# Tuning a minibinder against a Stenotrophomonas DUF6984 protein

The starting design is a 63-residue minibinder that rests three strands, a loop and part of a helix against a DUF6984 domain-containing protein from Stenotrophomonas.

Target sequence, possibly one domain of the protein: MRDITGLERLLIEGVASRLAPLEASGLTADLERAVVADDAVQGARVVFAIAGYERPSCKGPHSYPVEIRLSDADGAELTAVLYADENNRLYELEIIRWGEGLPLAPDASSARFY

Starting design: MLKIVKAKKSRSPHGRVIGKLEDGTVVEAPNLPDDFDPNDPEDIELLEQAVLNDPEYRRRYLQ

Structure prediction before any mutation:
């Protein structure tokens, strides 16, 4: 397990800033207790664990209703998707490069939330 | 009319596919076939149908 990076925190906080108050509070509380449990794809797909929460076997995550757009270091277009589990608890962050390959180095300052 | 111009398979193990619309809007749906091909127009139609039937998409964009 590892700590959440600054980029990951920024993206999750950005999503929370666009949610209705109850949902934002839940996500913020989960973020405060979250660590990274799985980072097999060098940050391109990150699964979180929440202290004190026993996650059920997930049948299918669902995204938070906030779109994340950002740029890679070479200017390539990236999309990030933040997922919740079936109990609406913070689950997974995925970063998708709309070109060939994995994200190189996502530019945190380029992040926009819709 | 939903029109997806690009798509990518998610790295999530739940058969999720992420699509991009003409205006840059991103949509998604789970449980697409394992052999989903983003370059096959019939598979793109399958994704479009799955998104249109998704309750979250309907709530966000059709209400």
């Amino acid at each position: 397990m590892r700590d959440i990076t600054g980029l990951e925190r920024l993206l999750i906080e950005g999503v929370a800033s666009r949610l209705a108050p109850l949902e934002a509070s839940g996500l913020t509380a989960d973020l405060e207790r979250a660590v990274v449990a799985d980072d097999a794809v060098q940050g391109a797909r990150v699964v979180f664990a929440i202290a004190g929460y026993e996650r059920p076997s997930c049948k299918g995550p669902h995204s938070y209703p906030v779109e994340i757009r950002l740029s890679d270091a070479d200017g390539a277009e990236l999309t990030a998707v933040l997922y919740a589990d079936e109990n609406n608890r913070l689950y997974e962050l995925e970063i998708i490069r709309w070109g060939e390959g994995l994200p190189l180095a996502p530019d945190a300052s380029s992040a926009r939330f819709y | 009319m939903l029109k997806i111009v690009k798509a990518k398979k998610s790295r999530s193990p739940h058969g999720r596919v992420i699509g991009k619309l003409e205006d840059g809007t991103v949509v998604e749906a789970p449980n697409l076939p394992d052999d989903f091909d983003p370059n096959d127009p019939e598979d793109i139609e399958l994704l479009e149908q799955a998104v249109l039937n998704d309750p979250e998409y309907r709530r966000r964009y059709l209400q």

The binder's Lys6, Lys8, Ile18 and Lys20 gather around the target's Trp98, while its loop from Ser10 to Arg16 reaches the target's Arg45, Pro61, Tyr83 and Glu94. Its third strand runs past the target's Glu67 and Arg69, and its second helix meets the target's Pro65.

All structures and binding effects here are computed, not measured. Each mutant is made from, and compared with, the best design so far, called the current lead. Mutations always refer to binder residues.

## 1. Glu28Gln

Glu28, on the binder's third strand, hydrogen-bonds to the target's Ser63 and Tyr83. What happens when its acid becomes an amide?

The mutation is predicted to improve binding, and the mutant becomes the current lead. Gln28 keeps the bond to Ser63 but not to Tyr83, and binder Arg60 loses its bond to the backbone of target Pro65. These losses do not explain the gain; perhaps a neutral group sits more comfortably on this acid-rich face.

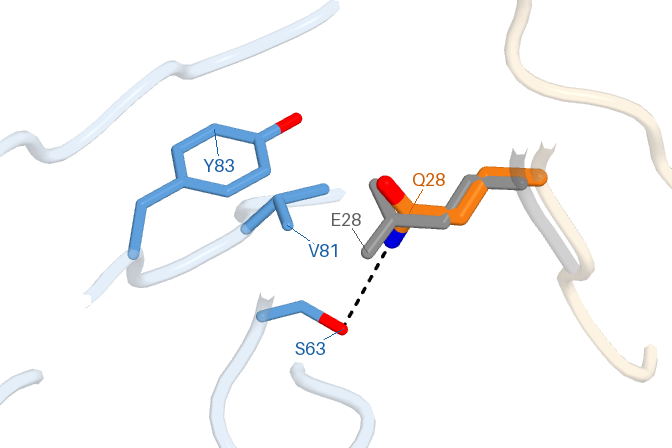
Glu28Gln near target Ser63, Val81 and Tyr83, with the old side chain in gray, the new one in orange and target residues in blue. Each close-up shows one of several predicted models, with close polar atoms joined by dashes; the text goes by what most predictions agree on, which may be fewer bonds.

## 2. Lys8Glu

Lys8, on the first strand, lies against the target's Ile96 and Trp98 and hydrogen-bonds to the backbone of Arg97 and Gly99. What does reversing its charge do?

The mutant is predicted to bind worse and is dropped. Glu8 retains the packing and the Gly99 bond but loses Arg97. A likely reason is that lysine can donate hydrogen bonds to backbone carbonyls, whereas a carboxylate cannot.

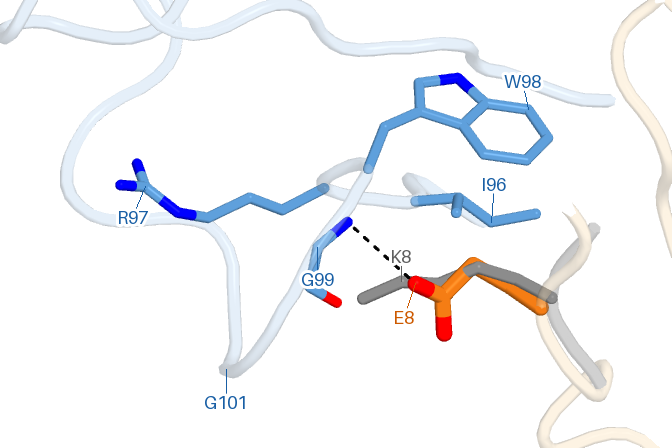
Lys8Glu beside target Ile96, Arg97, Trp98 and Gly99.

## 3. Ser12Gly

Ser12, in the binder's loop, only grazes the target's Arg45, Glu92 and Glu94. How does the design fare without this side chain?

Glycine is predicted to stabilize the complex and joins the current lead. Gly12 is just as peripheral, but its neighbours shift. Binder Pro13 settles on target Pro61 and Tyr83, binder His14 leaves Pro61, and binder Arg11 trades packing on target Val41 and Arg45 for a backbone hydrogen bond to Arg45. Glycine's flexibility may let the loop seat better.

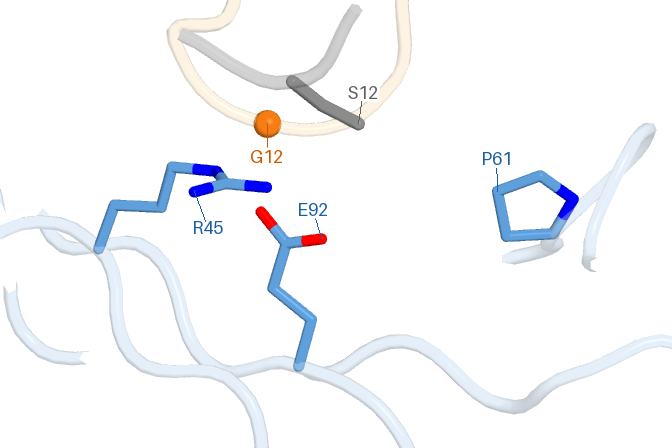
Ser12Gly near target Arg45, Pro61 and Glu92.

## 4. Lys8Glu

With Gly12 in place, Lys8 still touches the target's Ile96 and Trp98 and the backbone of Arg97 and Gly99. How does glutamate do in this setting?

This time it is predicted to impair binding severely, so Lys8 stays. Again the Arg97 bond disappears while the rest holds. The contacts do not show why the penalty is larger.

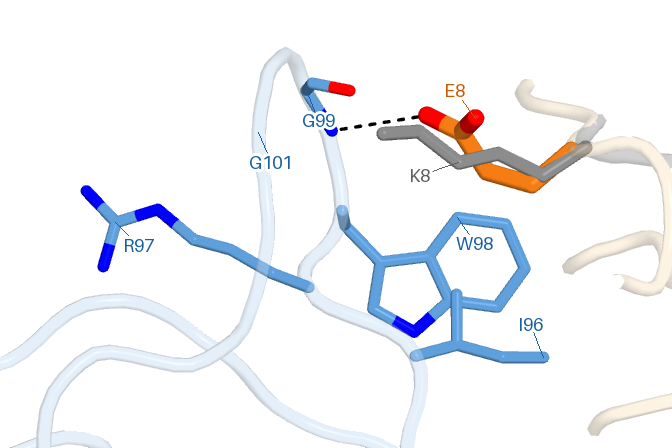
Lys8Glu on the Gly12 design, beside target Ile96, Arg97, Trp98 and Gly99.

## 5. Arg16Phe

The loop residue Arg16 hydrogen-bonds to the backbone of the target's Pro61 and leans on Tyr83. How does an aromatic ring compare?

The mutant is predicted to bind far worse and is set aside. Phe16 packs against Pro61 and Tyr83, and binder Glu56 gains contact with target Pro65, but the hydrogen bond is gone. Packing alone apparently cannot replace arginine's charged, hydrogen-bonding tip.

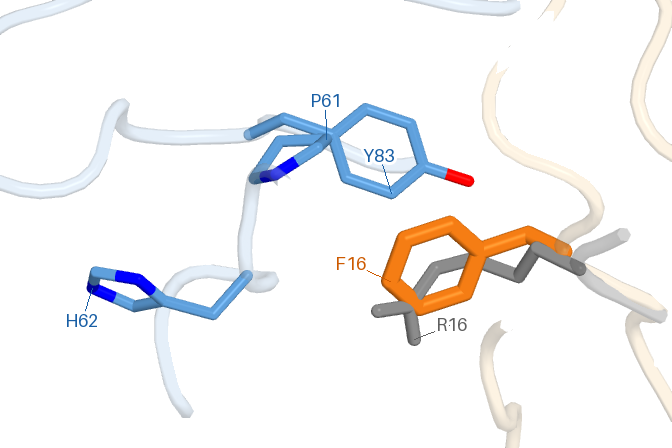
Arg16Phe near target Pro61, His62 and Tyr83.

## 6. Gly24Trp

Gly24, on the third strand, uses its backbone to hydrogen-bond to the target's Arg69. What does adding a large side chain do here?

Tryptophan is predicted to destabilize the complex, and glycine is retained. Trp24 touches target Glu77, but the Arg69 bond is lost, and binder Arg11 and Pro13 give up the contacts gained with Gly12. The bulk may prevent the close approach that the backbone bond needs.

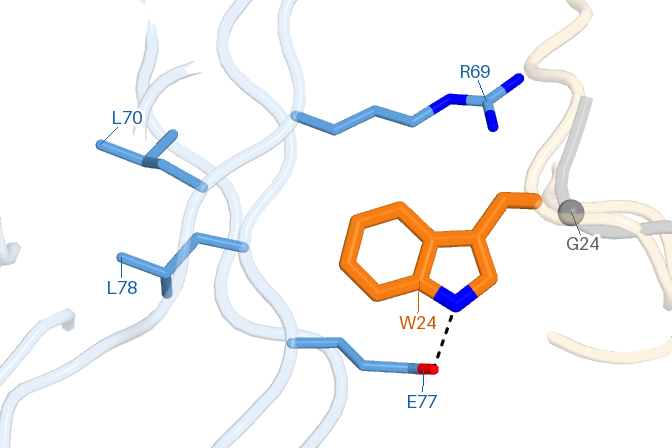
Gly24Trp near target Arg69, Leu70, Glu77 and Leu78.

## 7. Lys8Tyr

Lys8 combines packing on the target's Ile96 and Trp98 with bonds to the backbone of Arg97 and Gly99. Is tyrosine, which can also pack and donate, better or worse?

It is predicted to impair binding and is not kept. Tyr8 preserves the packing and hydrogen-bonds to target Glu94, but abandons the Arg97 and Gly99 backbone. Binder Arg11 also lets go of target Arg45 and Leu102. The new bond seems a poor exchange for those lysine made.

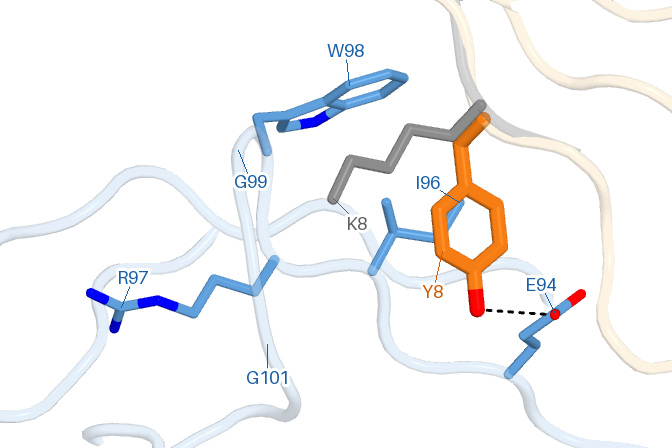
Lys8Tyr among target Glu94, Ile96, Arg97, Trp98 and Gly99.

## 8. Arg16Lys

Arg16 bridges the target's Pro61 backbone and Tyr83 ring. What follows from swapping one positive side chain for another?

The mutant is predicted to bind worse, so arginine remains. Lys16 makes the same contacts, but binder Pro13 slips off Pro61 and Tyr83, and binder Arg11 loses its bond to target Arg45. Charge is apparently not enough, and arginine's flat guanidinium group may help position the loop.

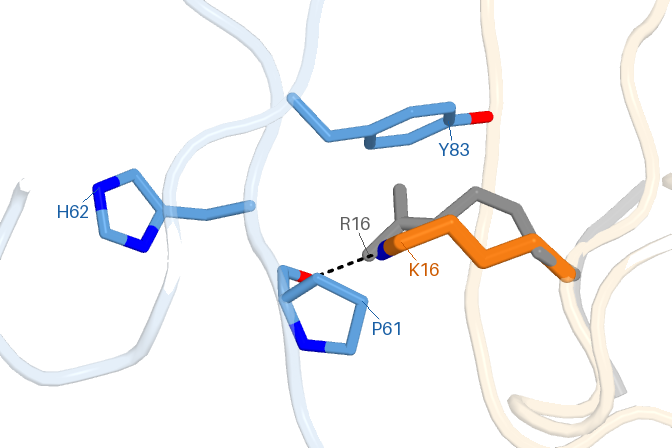
Arg16Lys near target Pro61, His62 and Tyr83.

## 9. Lys8Gln

Lys8 stretches across the target's Ile96 and Trp98 to the Arg97 and Gly99 backbone. What difference does a shorter, neutral donor make?

Glutamine is predicted to destabilize the complex greatly and is discarded. Gln8 touches only Ile96, and a new bond from binder Arg11 to the backbone of target Gly101 does not compensate. Every replacement so far loses the Arg97 bond, suggesting that lysine's reach and positive tip both matter.

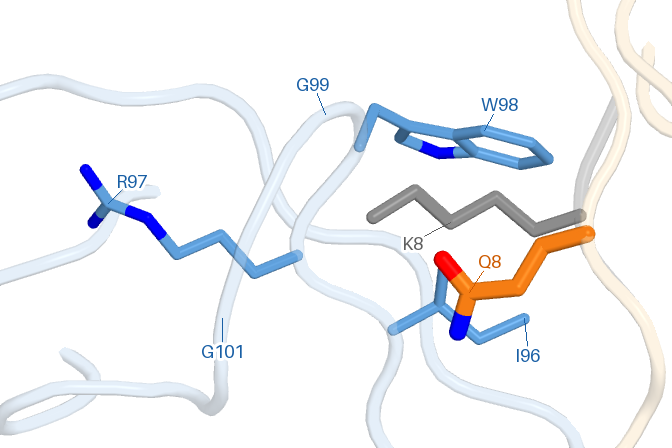
Lys8Gln beside target Ile96, Arg97, Trp98 and Gly99.

## 10. Gly12Tyr + Pro13Arg

Gly12 skims the target's Arg45, Glu92 and Glu94, while Pro13 rests on Pro61 and Tyr83. How does the loop respond to two long side chains?

The pair is predicted to impair binding heavily, and neither is kept. Tyr12 packs on target Val41, Arg45 and Glu94. Arg13 forms salt bridges with Glu92 and Glu94 but sits near the like-charged Arg45. Meanwhile binder Lys8 loses its packing on target Ile96 and Trp98, and binder Ser10 its bond to Glu94. Crowding or repulsion could be responsible, and the mutations cannot be judged separately.

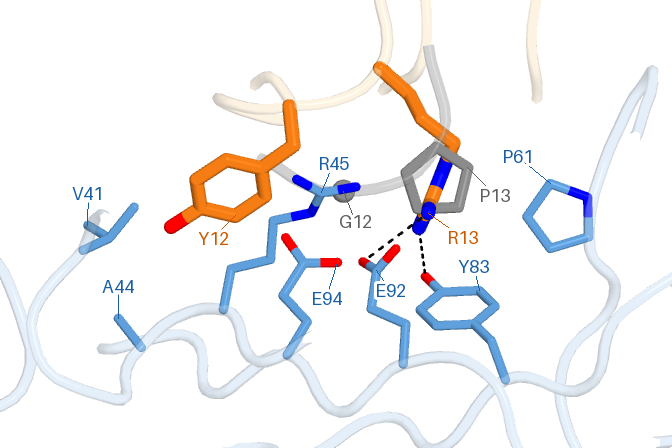
Gly12Tyr + Pro13Arg near target Val41, Arg45, Pro61, Tyr83, Glu92 and Glu94.

## 11. Ile18Tyr + Pro41Glu

Ile18, on the second strand, packs against the target's Ile96 and Trp98. The binder's Pro41, in its first helix, has no lasting contact with the target. What comes of changing both?

The mutant is predicted to bind better and becomes the current lead. Tyr18 extends the packing to target Val81 and Glu94 and hydrogen-bonds to Tyr83 and Glu94, while Glu41 stays clear of the interface. In the loop, binder His14 takes over from Pro13 against target Pro61. Tyrosine's ring and hydroxyl plausibly suit this partly greasy, partly polar patch, though Glu41 could contribute indirectly.

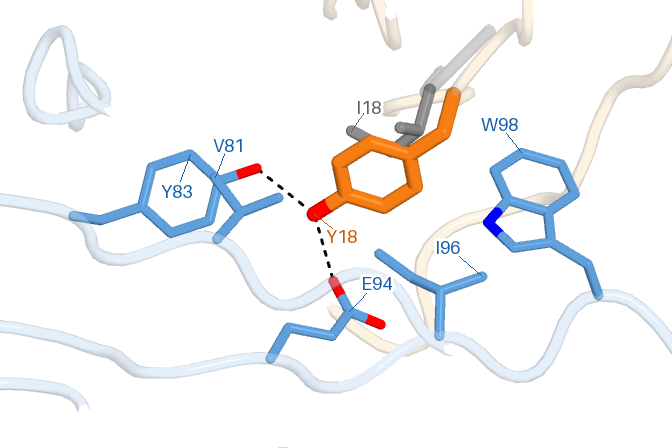
Ile18Tyr among target Val81, Tyr83, Glu94, Ile96 and Trp98.

## 12. Tyr18Trp

Tyr18 covers the target's Val81, Glu94, Ile96 and Trp98 and hydrogen-bonds to Tyr83 and Glu94. What would a larger ring do?

It is predicted to destabilize the complex sharply, so tyrosine stays. Trp18 packs on the same residues without the hydrogen bonds, which points to the hydroxyl as an important part of the fit.

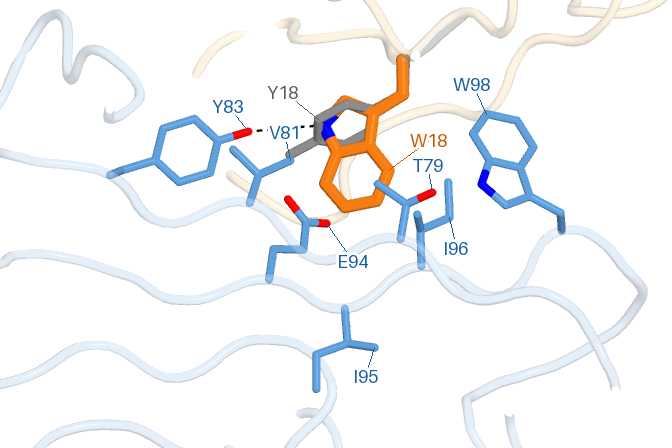
Tyr18Trp among target Val81, Tyr83, Glu94, Ile96 and Trp98.

## 13. Arg16Val + Gln28Trp

In the current lead, Arg16 and Gln28 both pack on and hydrogen-bond to the target's Tyr83, and Arg16 also holds the Pro61 backbone. How do hydrophobic replacements fare?

The mutant is predicted to bind much worse and is dropped. Val16 hardly reaches Tyr83, and Trp28 lies against target Ser63 and Tyr83 without hydrogen bonding. Losing the polar links probably hurts, as earlier changes to Arg16 suggest, but the blame cannot be divided.

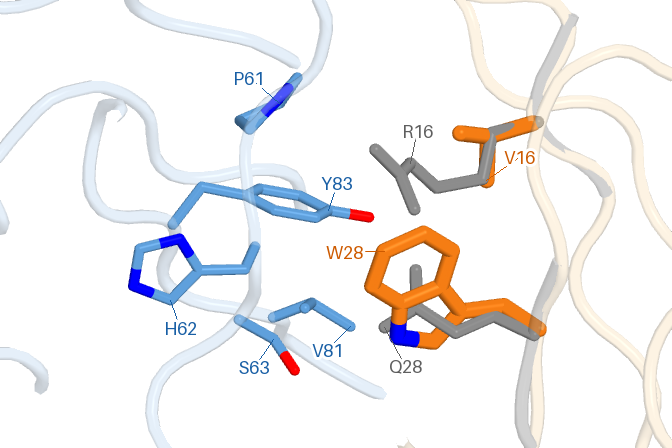
Arg16Val + Gln28Trp near target Pro61, His62, Ser63, Val81 and Tyr83.

## 14. Lys8Tyr + Tyr18Val

Lys8 and Tyr18 share the target's Ile96 and Trp98, with Lys8 bonding to the Arg97 and Gly99 backbone and Tyr18 to Tyr83 and Glu94. What if the tyrosine moves to position 8, leaving valine at 18?

A large loss is the computed result: the pair is predicted to impair binding and is not adopted. Tyr8 bonds to Glu94 but misses the target backbone, while Val18 reaches only Ile96 and Trp98. Supplying Glu94 with a different partner apparently does not restore the network.

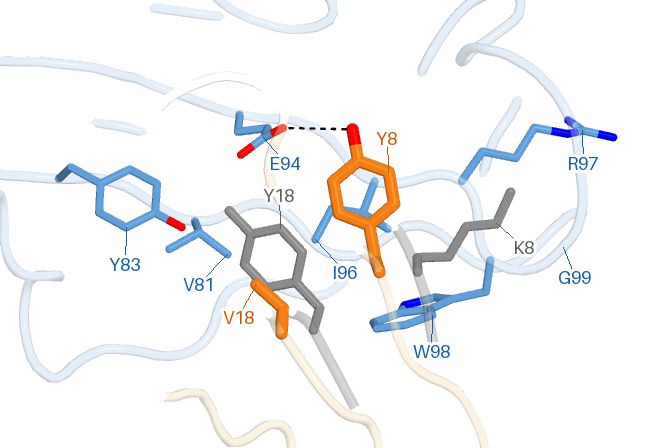
Lys8Tyr + Tyr18Val near target Val81, Tyr83, Glu94, Ile96, Arg97, Trp98 and Gly99.

## 15. Arg60Gln

Arg60, on the second helix, rests against the target's Pro65. What does a shorter, uncharged residue do at this edge?

Glutamine is predicted to destabilize the complex, and Arg60 is retained. Gln60 makes no persistent contact, and binder Glu56 loses its bond to the backbone of target Ser63. Arginine's length may keep the helix docked.

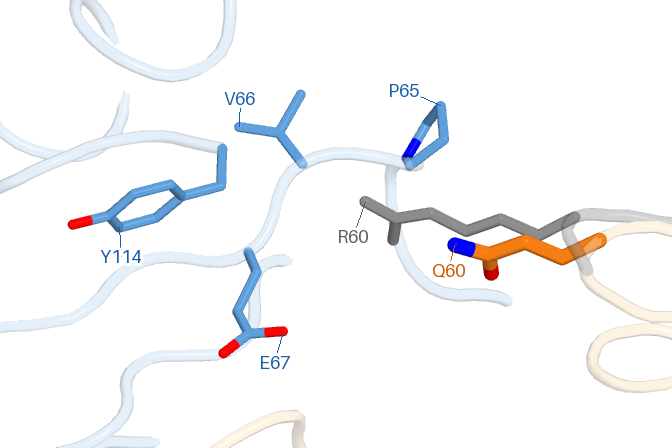
Arg60Gln near target Pro65, Val66, Glu67 and Tyr114.

## 16. Ala7Leu

Ala7, on the first strand, just brushes the target's Trp98. What is the effect of a bigger hydrophobic side chain?

The mutant is predicted to bind far worse, so alanine stays. Leu7 gets no better hold on Trp98. Farther away, binder Arg16 and Glu56 lose bonds to target Tyr83 and the Ser63 backbone, respectively, while binder His14 and Val26 gain others. The local contacts leave the loss unexplained; leucine might disturb the binder's own packing.

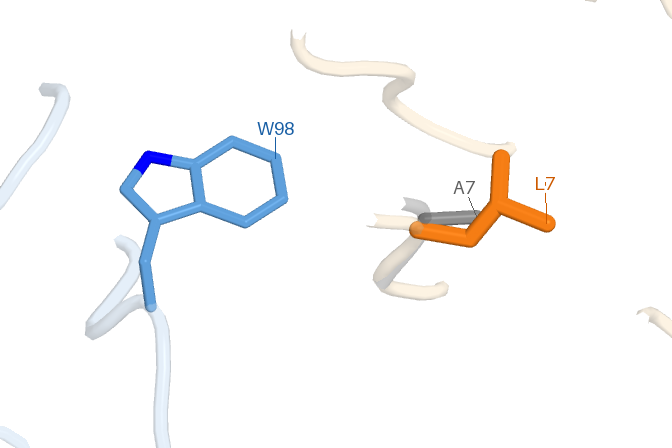
Ala7Leu beside target Trp98.

## 17. Pro13Ile

In the current lead, Pro13 makes only glancing contact with the target's Arg45. How does a branched side chain compare?

Isoleucine is predicted to impair binding and is not carried forward. Ile13 packs on target Pro61 and Tyr83, but binder His14 leaves target Lys59 and Pro61, and binder Arg16 loses its Pro61 bond. The new packing seems to come at its neighbours' expense.

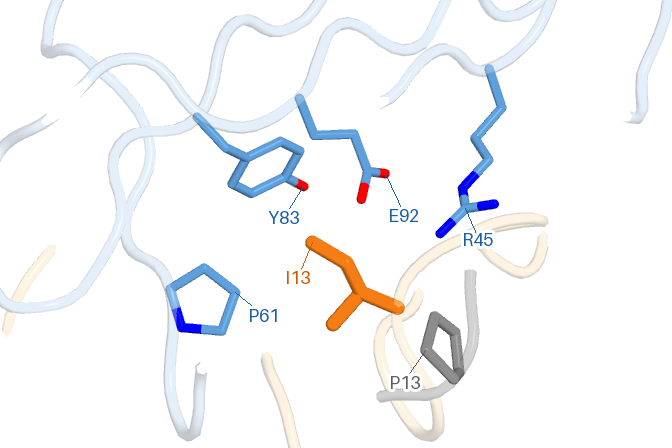
Pro13Ile near target Arg45, Pro61, Tyr83 and Glu92.

## 18. Tyr18Val

Tyr18 spans the target's Val81, Ile96 and Trp98 and bonds to Tyr83 and Glu94. What does valine do with Lys8 left in place?

It is predicted to destabilize the complex markedly, and Tyr18 remains. Val18 touches only Ile96 and Trp98, and binder Arg16 and Gln28 also lose their bonds to Tyr83. Tyrosine thus appears to support a polar network beyond its own contacts.

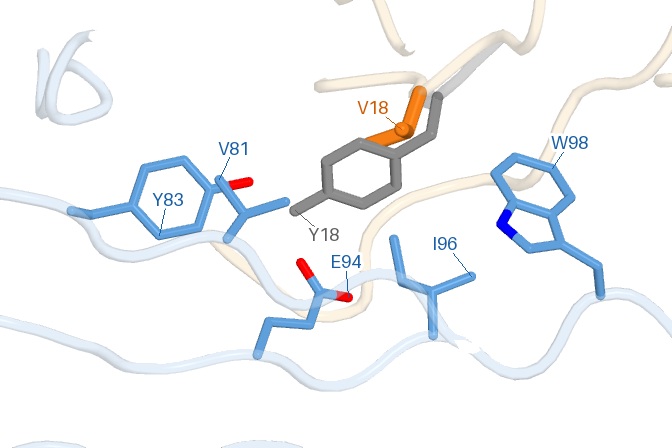
Tyr18Val among target Val81, Tyr83, Glu94, Ile96 and Trp98.

## What this target wants

The best design is mutant 11, carrying Ser12Gly + Ile18Tyr + Glu28Gln + Pro41Glu. It is predicted to bind far better than the start, with a confidently modelled interface.

Its sequence: MLKIVKAKKSRGPHGRVYGKLEDGTVVQAPNLPDDFDPNDEEDIELLEQAVLNDPEYRRRYLQ

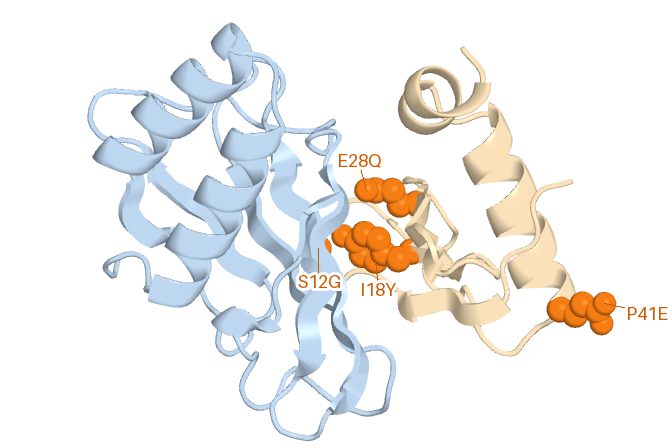
The whole final complex, with the target in pale blue, the binder in pale orange and side chains that differ from the start as orange spheres.

The predictions favor side chains that both pack and hydrogen-bond. Tyrosine at binder position 18 covers the target's Val81, Ile96 and Trp98 while bonding to Tyr83 and Glu94. Lysine at 8 reaches the target's Arg97 and Gly99 backbone, arginine at 16 links its Pro61 and Tyr83, and neutral glutamine at 28 also meets Tyr83. Around this core, the predictions prefer glycine at 12 and 24, alanine at 7, proline at 13 and arginine at 60.

They disfavor an acidic or neutral residue at 8, even a conservative swap at 16, and extra bulk at 7, at 24 or in the loop at 12 and 13. Above all, they warn against trading an established hydrogen bond for packing alone.